# Designing an antibody Fv against a CFEM domain-containing protein

The target is a CFEM domain-containing protein from Hypocreomycetidae.

Target sequence: MHFTAAIVAFCAIAVSAQDLSNLPMCAQPCFKEKFSLSGCKDQSDYACLCQSKDYLNAVTDCVMGDCPIPDALATRQWAADKCKAAGHPI

Starting Fv (VH and VL, each numbered sequentially): VH: QVQLVQSGAEVKKPGSSVKVSCKASGGSFSYYFYGWVRQAPGQGLEWVGSVYPHSGKTNYARKFQGRVTITADKSSNIAYMELTSLRFEDTAVYYCARGPEGEDGIAKILLRILPGVWGQGTTVTVSS VL: QSALTQPPSASGSPGQSVTISCTGTYNDGVDIDLVSWYQQHAGKVPKLMIFEVSKRPSGVPDRFSGSKSGNTASLTVSGLQAEDEADYYCSSIDYILDGSVFGGGTKLTVL

Co-folded model of the target and the binder:
């Protein structure tokens, strides 16, 4: 019965830590909540995400409204780095 | 080609209020910051504040906090700046400005913030 | 009392290069990596010439260039022409205000 708790902790760590080290906290919900506009199968498929204008525009609008200006600009840099690493620079 | 057309000149008494309008045409409205910048006679440019019309989020220079309210009406494509408790030193040309028209998402977010396209200015004169 | 400091004036002869400085620090709430430059002719509205230190908007000639070193951004006007006579303002994001700030301006005279 104690093995279930270990699985939950592992899953929570895997979901939250990997892609967010330089992403401002205010921007994180924007990427998650706008995902359905991307037409992509997976939230970690940056090759697909970086080619979705609707997704990137929706995230931009969300970040502009939800973040202080310096954090919105830091989010631009984070997205640029992810898309460059995926072979689809923006 | 977005154009910004501002309301006409105002003459006001000290202690009163002024509300300047800025109508955007020929481009999108909701997804650019609309900034307000003033210039007193013979002086430099001074940022007053801005609004993001989609969310209503505002930013104000510390000097104006408590006296300025910046708003946007998405149904009419008009941004407004209201300045209260007017003083003689508030005499200036008040410009609205936003970034140039573009559809490039997060990579060009700075261009949605910067004052690249300027209205013609509204002269506000505070005199007794 | 701007967080961005510019010299009040600059001058050069036609065909020369002139550099206008803009100094600010992070402790003043300024991000020098986000500096923009505006040109304002007498009686006209400002025009964006350079953004993000060195980027030119479409339609701005390449004789206008921007750079930075340390806490100072610079606008260089090469091949100086009579129509370059104007006031030049630097601007950036102010982290304290969560907004913008302008330098005091530099009057460029073409001799």
């Amino acid at each position: 019965m104690h093995f279930t708790a270990a699985i939950v902790a592992f899953c929570a760590i895997a979901v939250s830590a990997q892609d967010l080290s330089n992403l401002p906290m205010c921007a994180q919900p924007c990427f998650k909540e706008k995902f359905s506009l991307s037409g992509c199968k997976d939230q970690s498929d940056y090759a697909c995400l970086c080619q979705s204008k609707d997704y990137l525009n929706a995230v931009t609008d969300c970040v502009m409204g939800d973040c202080p200006i310096p954090d919105a600009l830091a989010t631009r840099q984070w997205a640029a780095d992810k898309c460059k690493a995926a072979g689809h620079p923006i | 080609q977005v154009q910004l057309v501002q309301s006409g000149a105002e003459v006001k008494k000290p202690g009163s209020s002024v509300k300047v309008s800025c109508k955007a045409s020929g481009g999108s409205f909701s997804y650019y910051f609309y900034g307000w910048v003033r210039q007193a006679p013979g002086q430099g440019l001074e940022w007053v504040g801005s609004v993001y019309p989609h969310s209503g989020k505002t930013n104000y220079a510390r000097k104006f906090q408590g006296r300025v309210t910046i708003t946007a009406d998405k149904s009419s494509n008009i941004a407004y700046m209201e300045l209260t408790s007017l003083r003689f030193e508030d005499t200036a040309v008040y410009y609205c400005a936003r970034g140039p028209e573009g559809e490039d998402g997060i990579a060009k977010i700075l261009l949605r913030i910067l004052p690249g396209v300027w209205g013609q200015g509204t002269t506000v004169t505070v005199s007794s | 009392q701007s967080a961005l400091t510019q010299p009040p004036s600059a001058s050069g002869s036609p065909g020369q290069s002139v550099t206008i400085s803009c100094t600010g620090t992070y402790n003043d709430g300024v991000d020098i990596d986000l500096v923009s430059w505006y040109q304002q002719h007498a009686g006209k509205v400002p025009k964006l010439m350079i953004f993000e230190v060195s980027k030119r908007p479409s339609g701005v000639p390449d004789r206008f260039s921007g750079s930075k070193s340390g806490n100072t951004a610079s606008l260089t006007v090469s091949g100086l022409q009579a129509e370059d006579e104007a006031d030049y303002y630097c601007s950036s994001i102010d982290y304290i205000l969560d907004g913008s700030v302008f330098g005091g301006g530099t009057k460029l005279t073409v001799l």

All structures and binding effects described here are computed predictions rather than experimental measurements.

## Round 1

Predicted binding after VH Asp104Glu/Gly105Ile/Ile113Val is weaker, so the starting design remains the parent, the best design so far.

All three positions lie in CDR-H3. VH Gly105 makes a backbone hydrogen bond to target Asn57, which isoleucine exchanges for packing against target Leu56 and Asn57. VH Val113 only grazes target Ile69, where the longer isoleucine fits snugly, and VH Glu104 finds no lasting partner. The lost bond or the looser hydrophobic fit could each explain the decline.

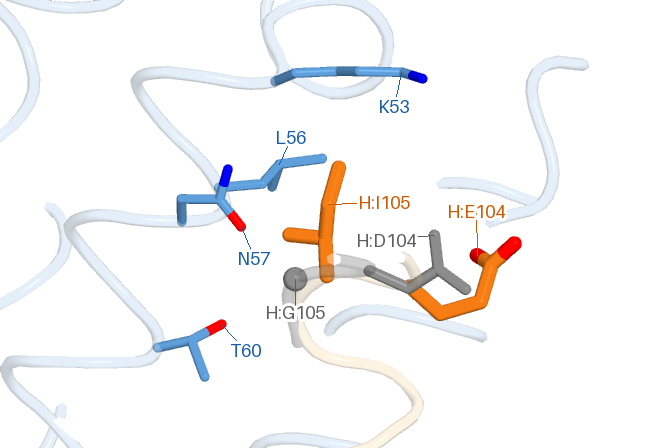
VH Gly105Ile and Asp104Glu near target Leu56, Asn57 and Thr60, with old side chains in gray, new ones in orange and target residues in blue. The close-ups each come from a single predicted structure, whose polar contacts are dashed; the text counts only contacts that most of the models share.

## Round 2

Summary for VH Arg112Gln with VL Gly29Val: a neutral change in predicted binding. The parent stays.

VH Arg112, in CDR-H3, lies against target Thr60 and Met64 and forms a salt bridge with target Asp61. Glutamine gives up the bridge and most of the packing, and other CDR-H3 contacts loosen. Meanwhile VH Tyr52 and His54 close in on target Asp61, the histidine with a hydrogen bond, which may compensate. VL position 29, in CDR-L1, has no persistent target contact in either form.

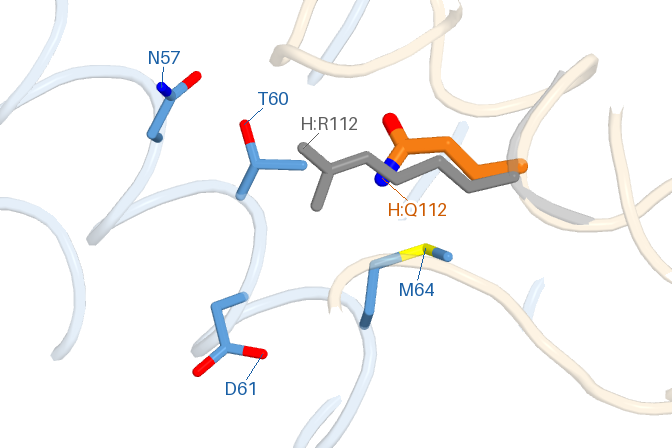
VH Arg112Gln beside target Thr60, Asp61 and Met64.

## Round 3

Carrying VH Ser55Tyr/Ala107Glu, the Fv is predicted to bind more weakly than the parent, and both mutations are dropped.

In CDR-H2, VH Tyr55 rests on target Gly65, which serine only brushes. In CDR-H3, VH Ala107 lightly touches target Arg76 and Ile90; glutamate stays near the arginine but forms no salt bridge. VL Ile93 also loses its contact with target Ile69. The larger side chains may disturb the fit while adding little in return.

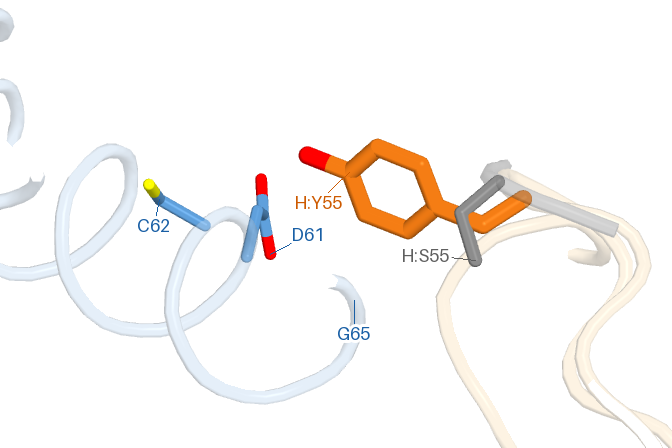
VH Ser55Tyr with target Asp61, Cys62 and Gly65.

## Round 4

Predicted binding after VH Tyr52Asn/Glu103Ile/Arg112Pro is about the same, and the parent is kept.

VH Tyr52, in CDR-H2, hydrogen-bonds to target Asp61 and covers target Met64 and Gly65, whereas asparagine only bonds to the backbone of target Met64. VH Pro112 trades the salt bridge for nonpolar contact with target Met64 and Ile69, and VH Lys108 takes over the pairing with target Asp61. CDR-H3 loses its backbone bonds to target Asn57 and Thr60 but gains packing against target Leu73 and Ile90, so gains and losses seem to cancel. VH position 103 stays off the interface.

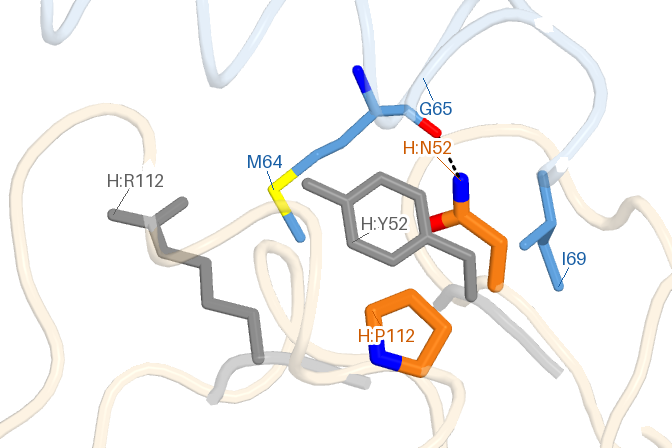
VH Arg112Pro and Tyr52Asn near target Met64, Gly65 and Ile69, with the old binder superimposed on the new pose.

## Round 5

Summary for VH Ser55Gln/Leu110Ser/Arg112Lys: no clear change in predicted binding. None is carried forward.

VH Gln55 adds a hydrogen bond to the backbone of target Asp61 and contacts target Gly65. VH Lys112 keeps its charge but not the salt bridge, retaining only the packing against target Met64. In CDR-H3, VH Ser110 largely lets go of target Leu73, which VH Ile113 now covers, perhaps explaining why losing the leucine is tolerated.

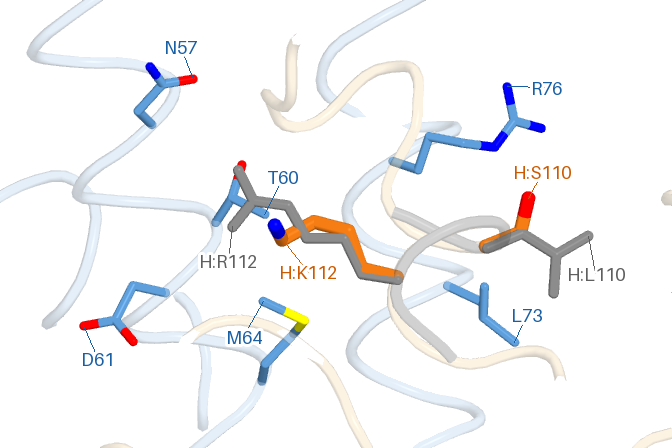
VH Arg112Lys and Leu110Ser with target Asp61, Met64, Leu73 and Arg76.

## Round 6

Carrying VH Lys57Val, the Fv is expected to bind about as well as the parent, which stays.

VH Lys57 reaches from CDR-H2 across target Gly65 to hydrogen-bond with the backbone of target Cys67. The shorter valine makes neither contact. This lone mutation suggests that the lysine contributes little, possibly because fixing a flexible, well-solvated side chain costs about as much as its bond returns.

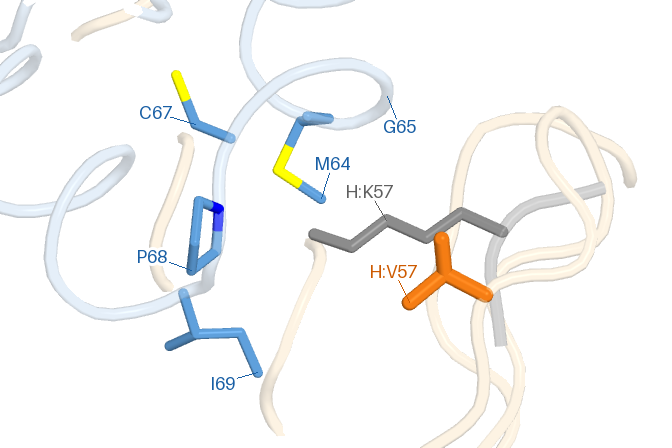
VH Lys57Val near target Gly65, Cys67 and Pro68.

## Round 7

Predicted binding after VL Ile93Val is essentially unchanged, and the mutation is not kept.

VL Ile93, in CDR-L3, sits against target Ile69. Valine holds that contact and adds target Leu73. VH Phe33 and Ile113 also move onto this patch, while VL Leu34 leaves it. The hydrophobic cluster appears able to rearrange around a slightly smaller branched side chain.

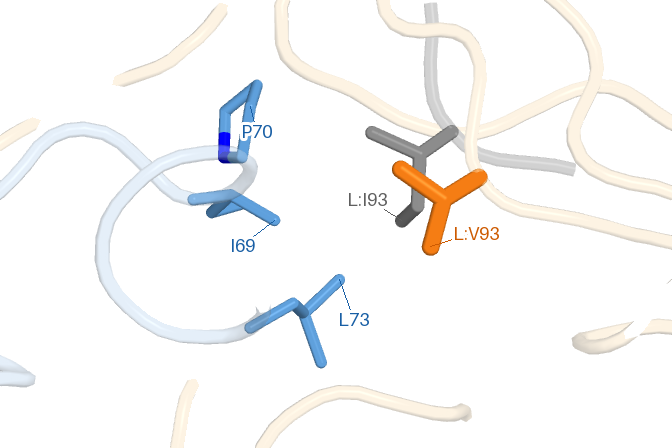
VL Ile93Val with target Ile69, Pro70 and Leu73.

## Round 8

Summary for VH Tyr52Asp/Gly105Arg with VL Leu34Gly: a major setback in predicted binding. The parent stands.

The complex cannot be modelled reliably, so only the old contacts offer clues. Aspartate at VH 52 would put a negative charge where tyrosine bonds to the acidic target Asp61. Arginine at VH 105 adds bulk where the backbone meets target Asn57, and glycine at VL 34 removes the CDR-L1 side chain touching target Leu73. Any of these could be responsible.

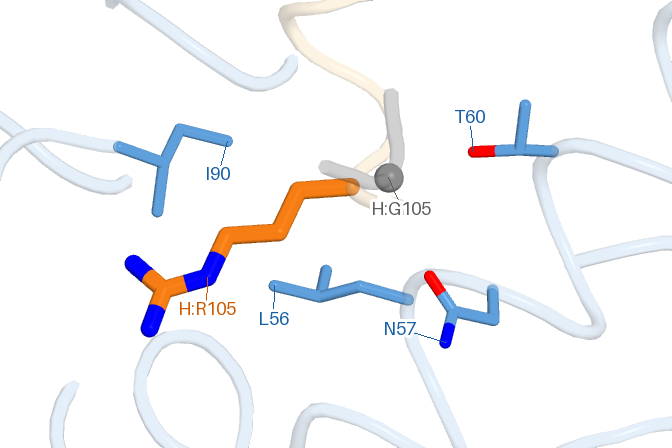
VH Gly105Arg with target Leu56, Asn57 and Thr60.

## Round 9

Carrying VH Lys57Arg/Arg112Met, the Fv is predicted to bind more strongly than the parent, and it becomes the new parent.

VH Arg57 keeps the bond to the backbone of target Cys67, adds another to that of target Gly65, and lies along target Asp66 and Cys67. Its guanidinium group is well suited to bridging exposed carbonyls. VH Met112 gives up the salt bridge but keeps the packing against target Thr60 and Met64, a plausible match for a flexible nonpolar side chain.

Nearby, VH Gly105 gains a backbone bond to target Thr60, VH Ile109 reaches target Leu73, and VH Leu110 meets target Arg76. Neither mutation is tested alone, so the credit belongs to the pair.

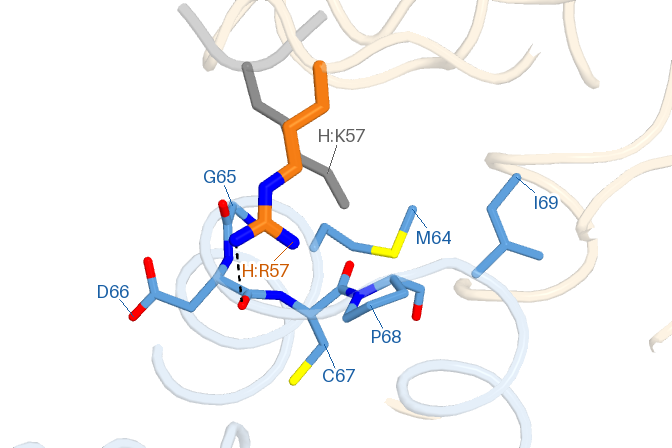
VH Lys57Arg beside target Gly65, Asp66 and Cys67.

## Round 10

Predicted binding after VH Ile106Leu/Leu110Glu is much weaker, and both are discarded.

In CDR-H3, VH Leu106 preserves the backbone bond to target Thr60 and the contact with target Ala79, but shifts from target Arg76 toward Thr60 and Ile90. VH Glu110 gains a salt bridge with target Arg76 and loses target Leu73, as does VL Ile93. Since serine at VH 110 is tolerated in round 5, losing leucine is probably not the whole explanation. A charge beside the hydrophobic patch, or the altered shape at VH 106, may matter more.

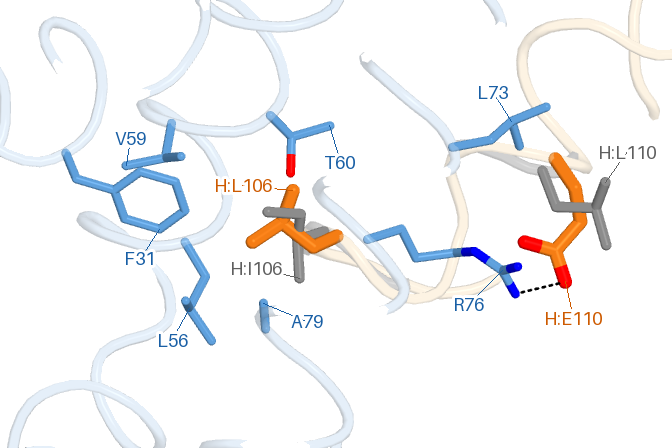
VH Ile106Leu and Leu110Glu with target Thr60, Leu73, Arg76 and Ala79.

## Round 11

Summary for VH Ser55His/Ile109Asp with VL Tyr95Ile: a large drop in predicted binding. The parent is retained.

VH Ile109, in CDR-H3, nestles among target Thr60, Met64, Ala72, Leu73 and Arg76. Aspartate keeps only the arginine, now through a salt bridge, and neighboring CDR-H3 contacts fall away. Putting a charge in this largely nonpolar site is the likeliest cause, though it is not isolated. The other mutations look milder: VH His55 touches target Gly65 and bonds to target Asp66, and VL Ile95, in CDR-L3, preserves the tyrosine's contact with target Pro70.

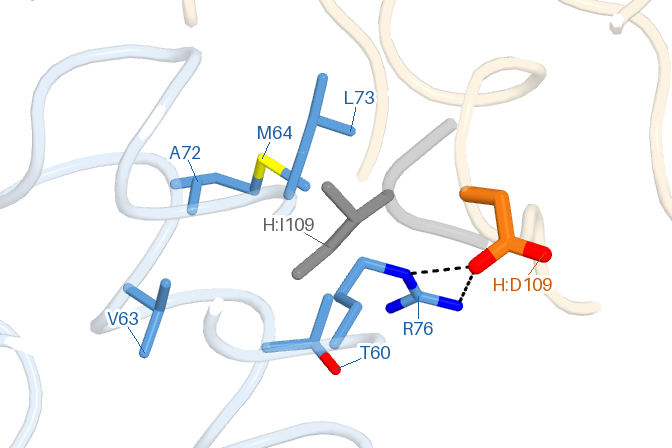
VH Ile109Asp among target Thr60, Met64, Ala72, Leu73 and Arg76.

## Round 12

Carrying VH Gly105Phe/Ile109Phe with VL Ile93Glu, the Fv is predicted to be a far weaker binder than the parent, which stays.

No dependable bound structure emerges, so the cause is uncertain. In the parent, the backbone of VH Gly105 bonds to target Asn57 and Thr60, and VH Ile109 is closely surrounded, so aromatic rings may crowd both sites. Glutamate at VL 93 would bring a charge against the hydrophobic target Ile69 and Leu73.

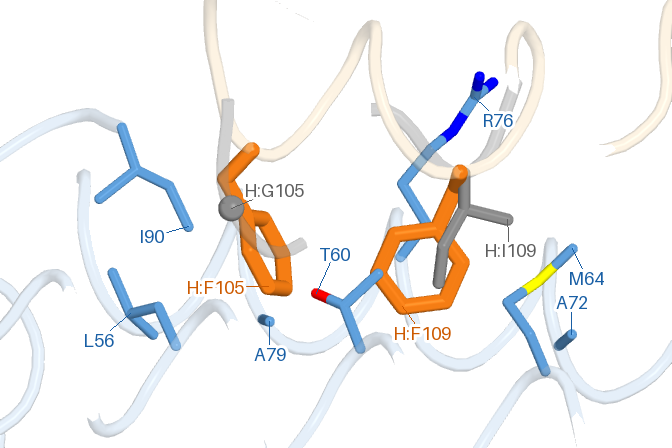
VH Ile109Phe and Gly105Phe with target Leu56, Thr60, Met64 and Arg76.

## Round 13

Predicted binding after VH Pro115Phe is stronger, and this design becomes the parent.

Neither proline nor phenylalanine at this CDR-H3 position stays in contact with the target. The only contact gained is a hydrogen bond from VH Arg57 to the backbone of target Met64. The contacts do not really explain the improvement; an indirect effect on the loop's shape or support is possible.

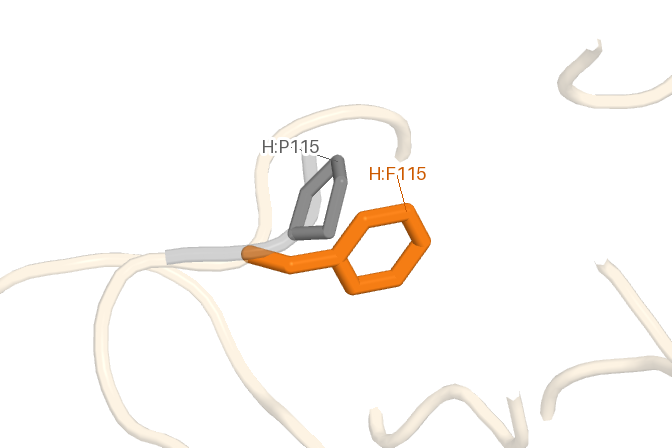
VH Pro115Phe, with no target residue close enough to be drawn.

## Round 14

Summary for VH Ser55Gly: a neutral change in predicted binding. Serine is kept.

Glycine removes the serine's faint contact with target Gly65. VH Arg57 trades its bond to target Met64 for packing along target Asp66 and Cys67. VH Phe33 gains target Ile69, while VL Asp98 loses its bond to that residue's backbone and VH Ile109 slips off target Met64. The serine side chain appears dispensable.

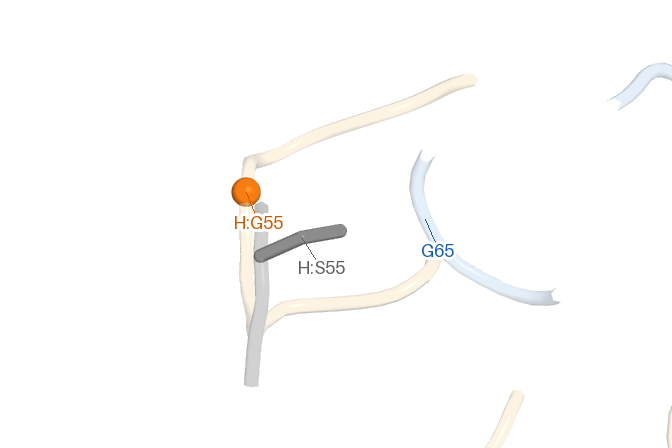
VH Ser55Gly beside target Gly65.

## Round 15

Carrying VH His54Ser/Ala107Gly with VL Leu97Asn, the Fv is expected to bind more strongly than the parent, and all three are kept.

In CDR-H2, VH His54 only skims target Asp61, whereas the compact serine forms a hydrogen bond with it. VH Gly107, like alanine, makes slight contact with target Arg76, and VL position 97, in CDR-L3, remains off the interface. VH Gly105 loses its bond to target Asn57. The new serine bond is the most visible explanation, but the three contributions cannot be separated.

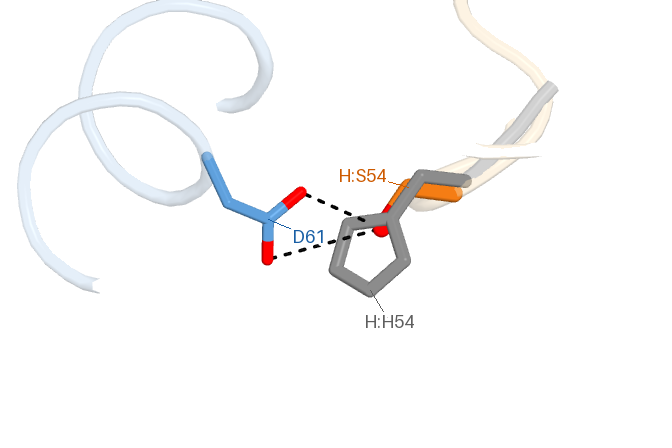
VH His54Ser beside target Asp61.

## The best design

The round 15 design is the best overall, with a confidently modelled interface and far stronger predicted binding than the start. It carries VH His54Ser/Lys57Arg/Ala107Gly/Arg112Met/Pro115Phe and VL Leu97Asn.

Final Fv: VH: QVQLVQSGAEVKKPGSSVKVSCKASGGSFSYYFYGWVRQAPGQGLEWVGSVYPSSGRTNYARKFQGRVTITADKSSNIAYMELTSLRFEDTAVYYCARGPEGEDGIGKILLMILFGVWGQGTTVTVSS VL: QSALTQPPSASGSPGQSVTISCTGTYNDGVDIDLVSWYQQHAGKVPKLMIFEVSKRPSGVPDRFSGSKSGNTASLTVSGLQAEDEADYYCSSIDYINDGSVFGGGTKLTVL

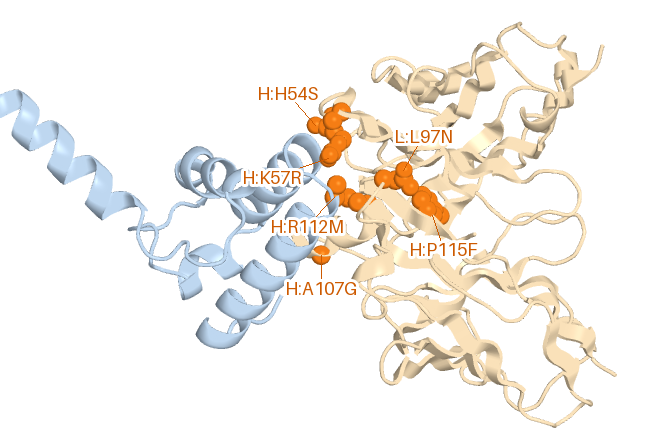
The whole final complex, with the target in pale blue, the binder in pale orange and side chains that differ from the start as orange spheres.

## What this target wants from a binder

The predictions favor aliphatic side chains across the target's largely helical surface at Val63, Met64, Ile69, Ala72, Leu73 and Ala79. VH Ile109 is central, supported by VH Ile106, Leu110, Met112 and Ile113 and by VL Ile93, where valine also serves. Glycine is favored at VH 105, whose backbone joins that of VH Ile106 in bonding to target Thr60.

Around this core, the models favor hydrogen-bond donors: VH Tyr52 and Ser54 for target Asp61, and VH Arg57 for the backbone of target Met64 and Cys67. A salt bridge from VH 112 appears unnecessary. VL Glu52 pairs with target Arg76, while VL Tyr95 and Asp98 hold the target's Pro68–Pro70 stretch. Away from the interface, phenylalanine is favored over proline at VH 115.

The predictions argue against larger residues at VH 105, an aromatic ring at VH 109, and acidic residues at VH 52, 109 or 110 or VL 93, although each is tested only alongside other mutations. In particular, designs that trade hydrophobic packing for a new salt bridge to target Arg76 are predicted to bind much more weakly.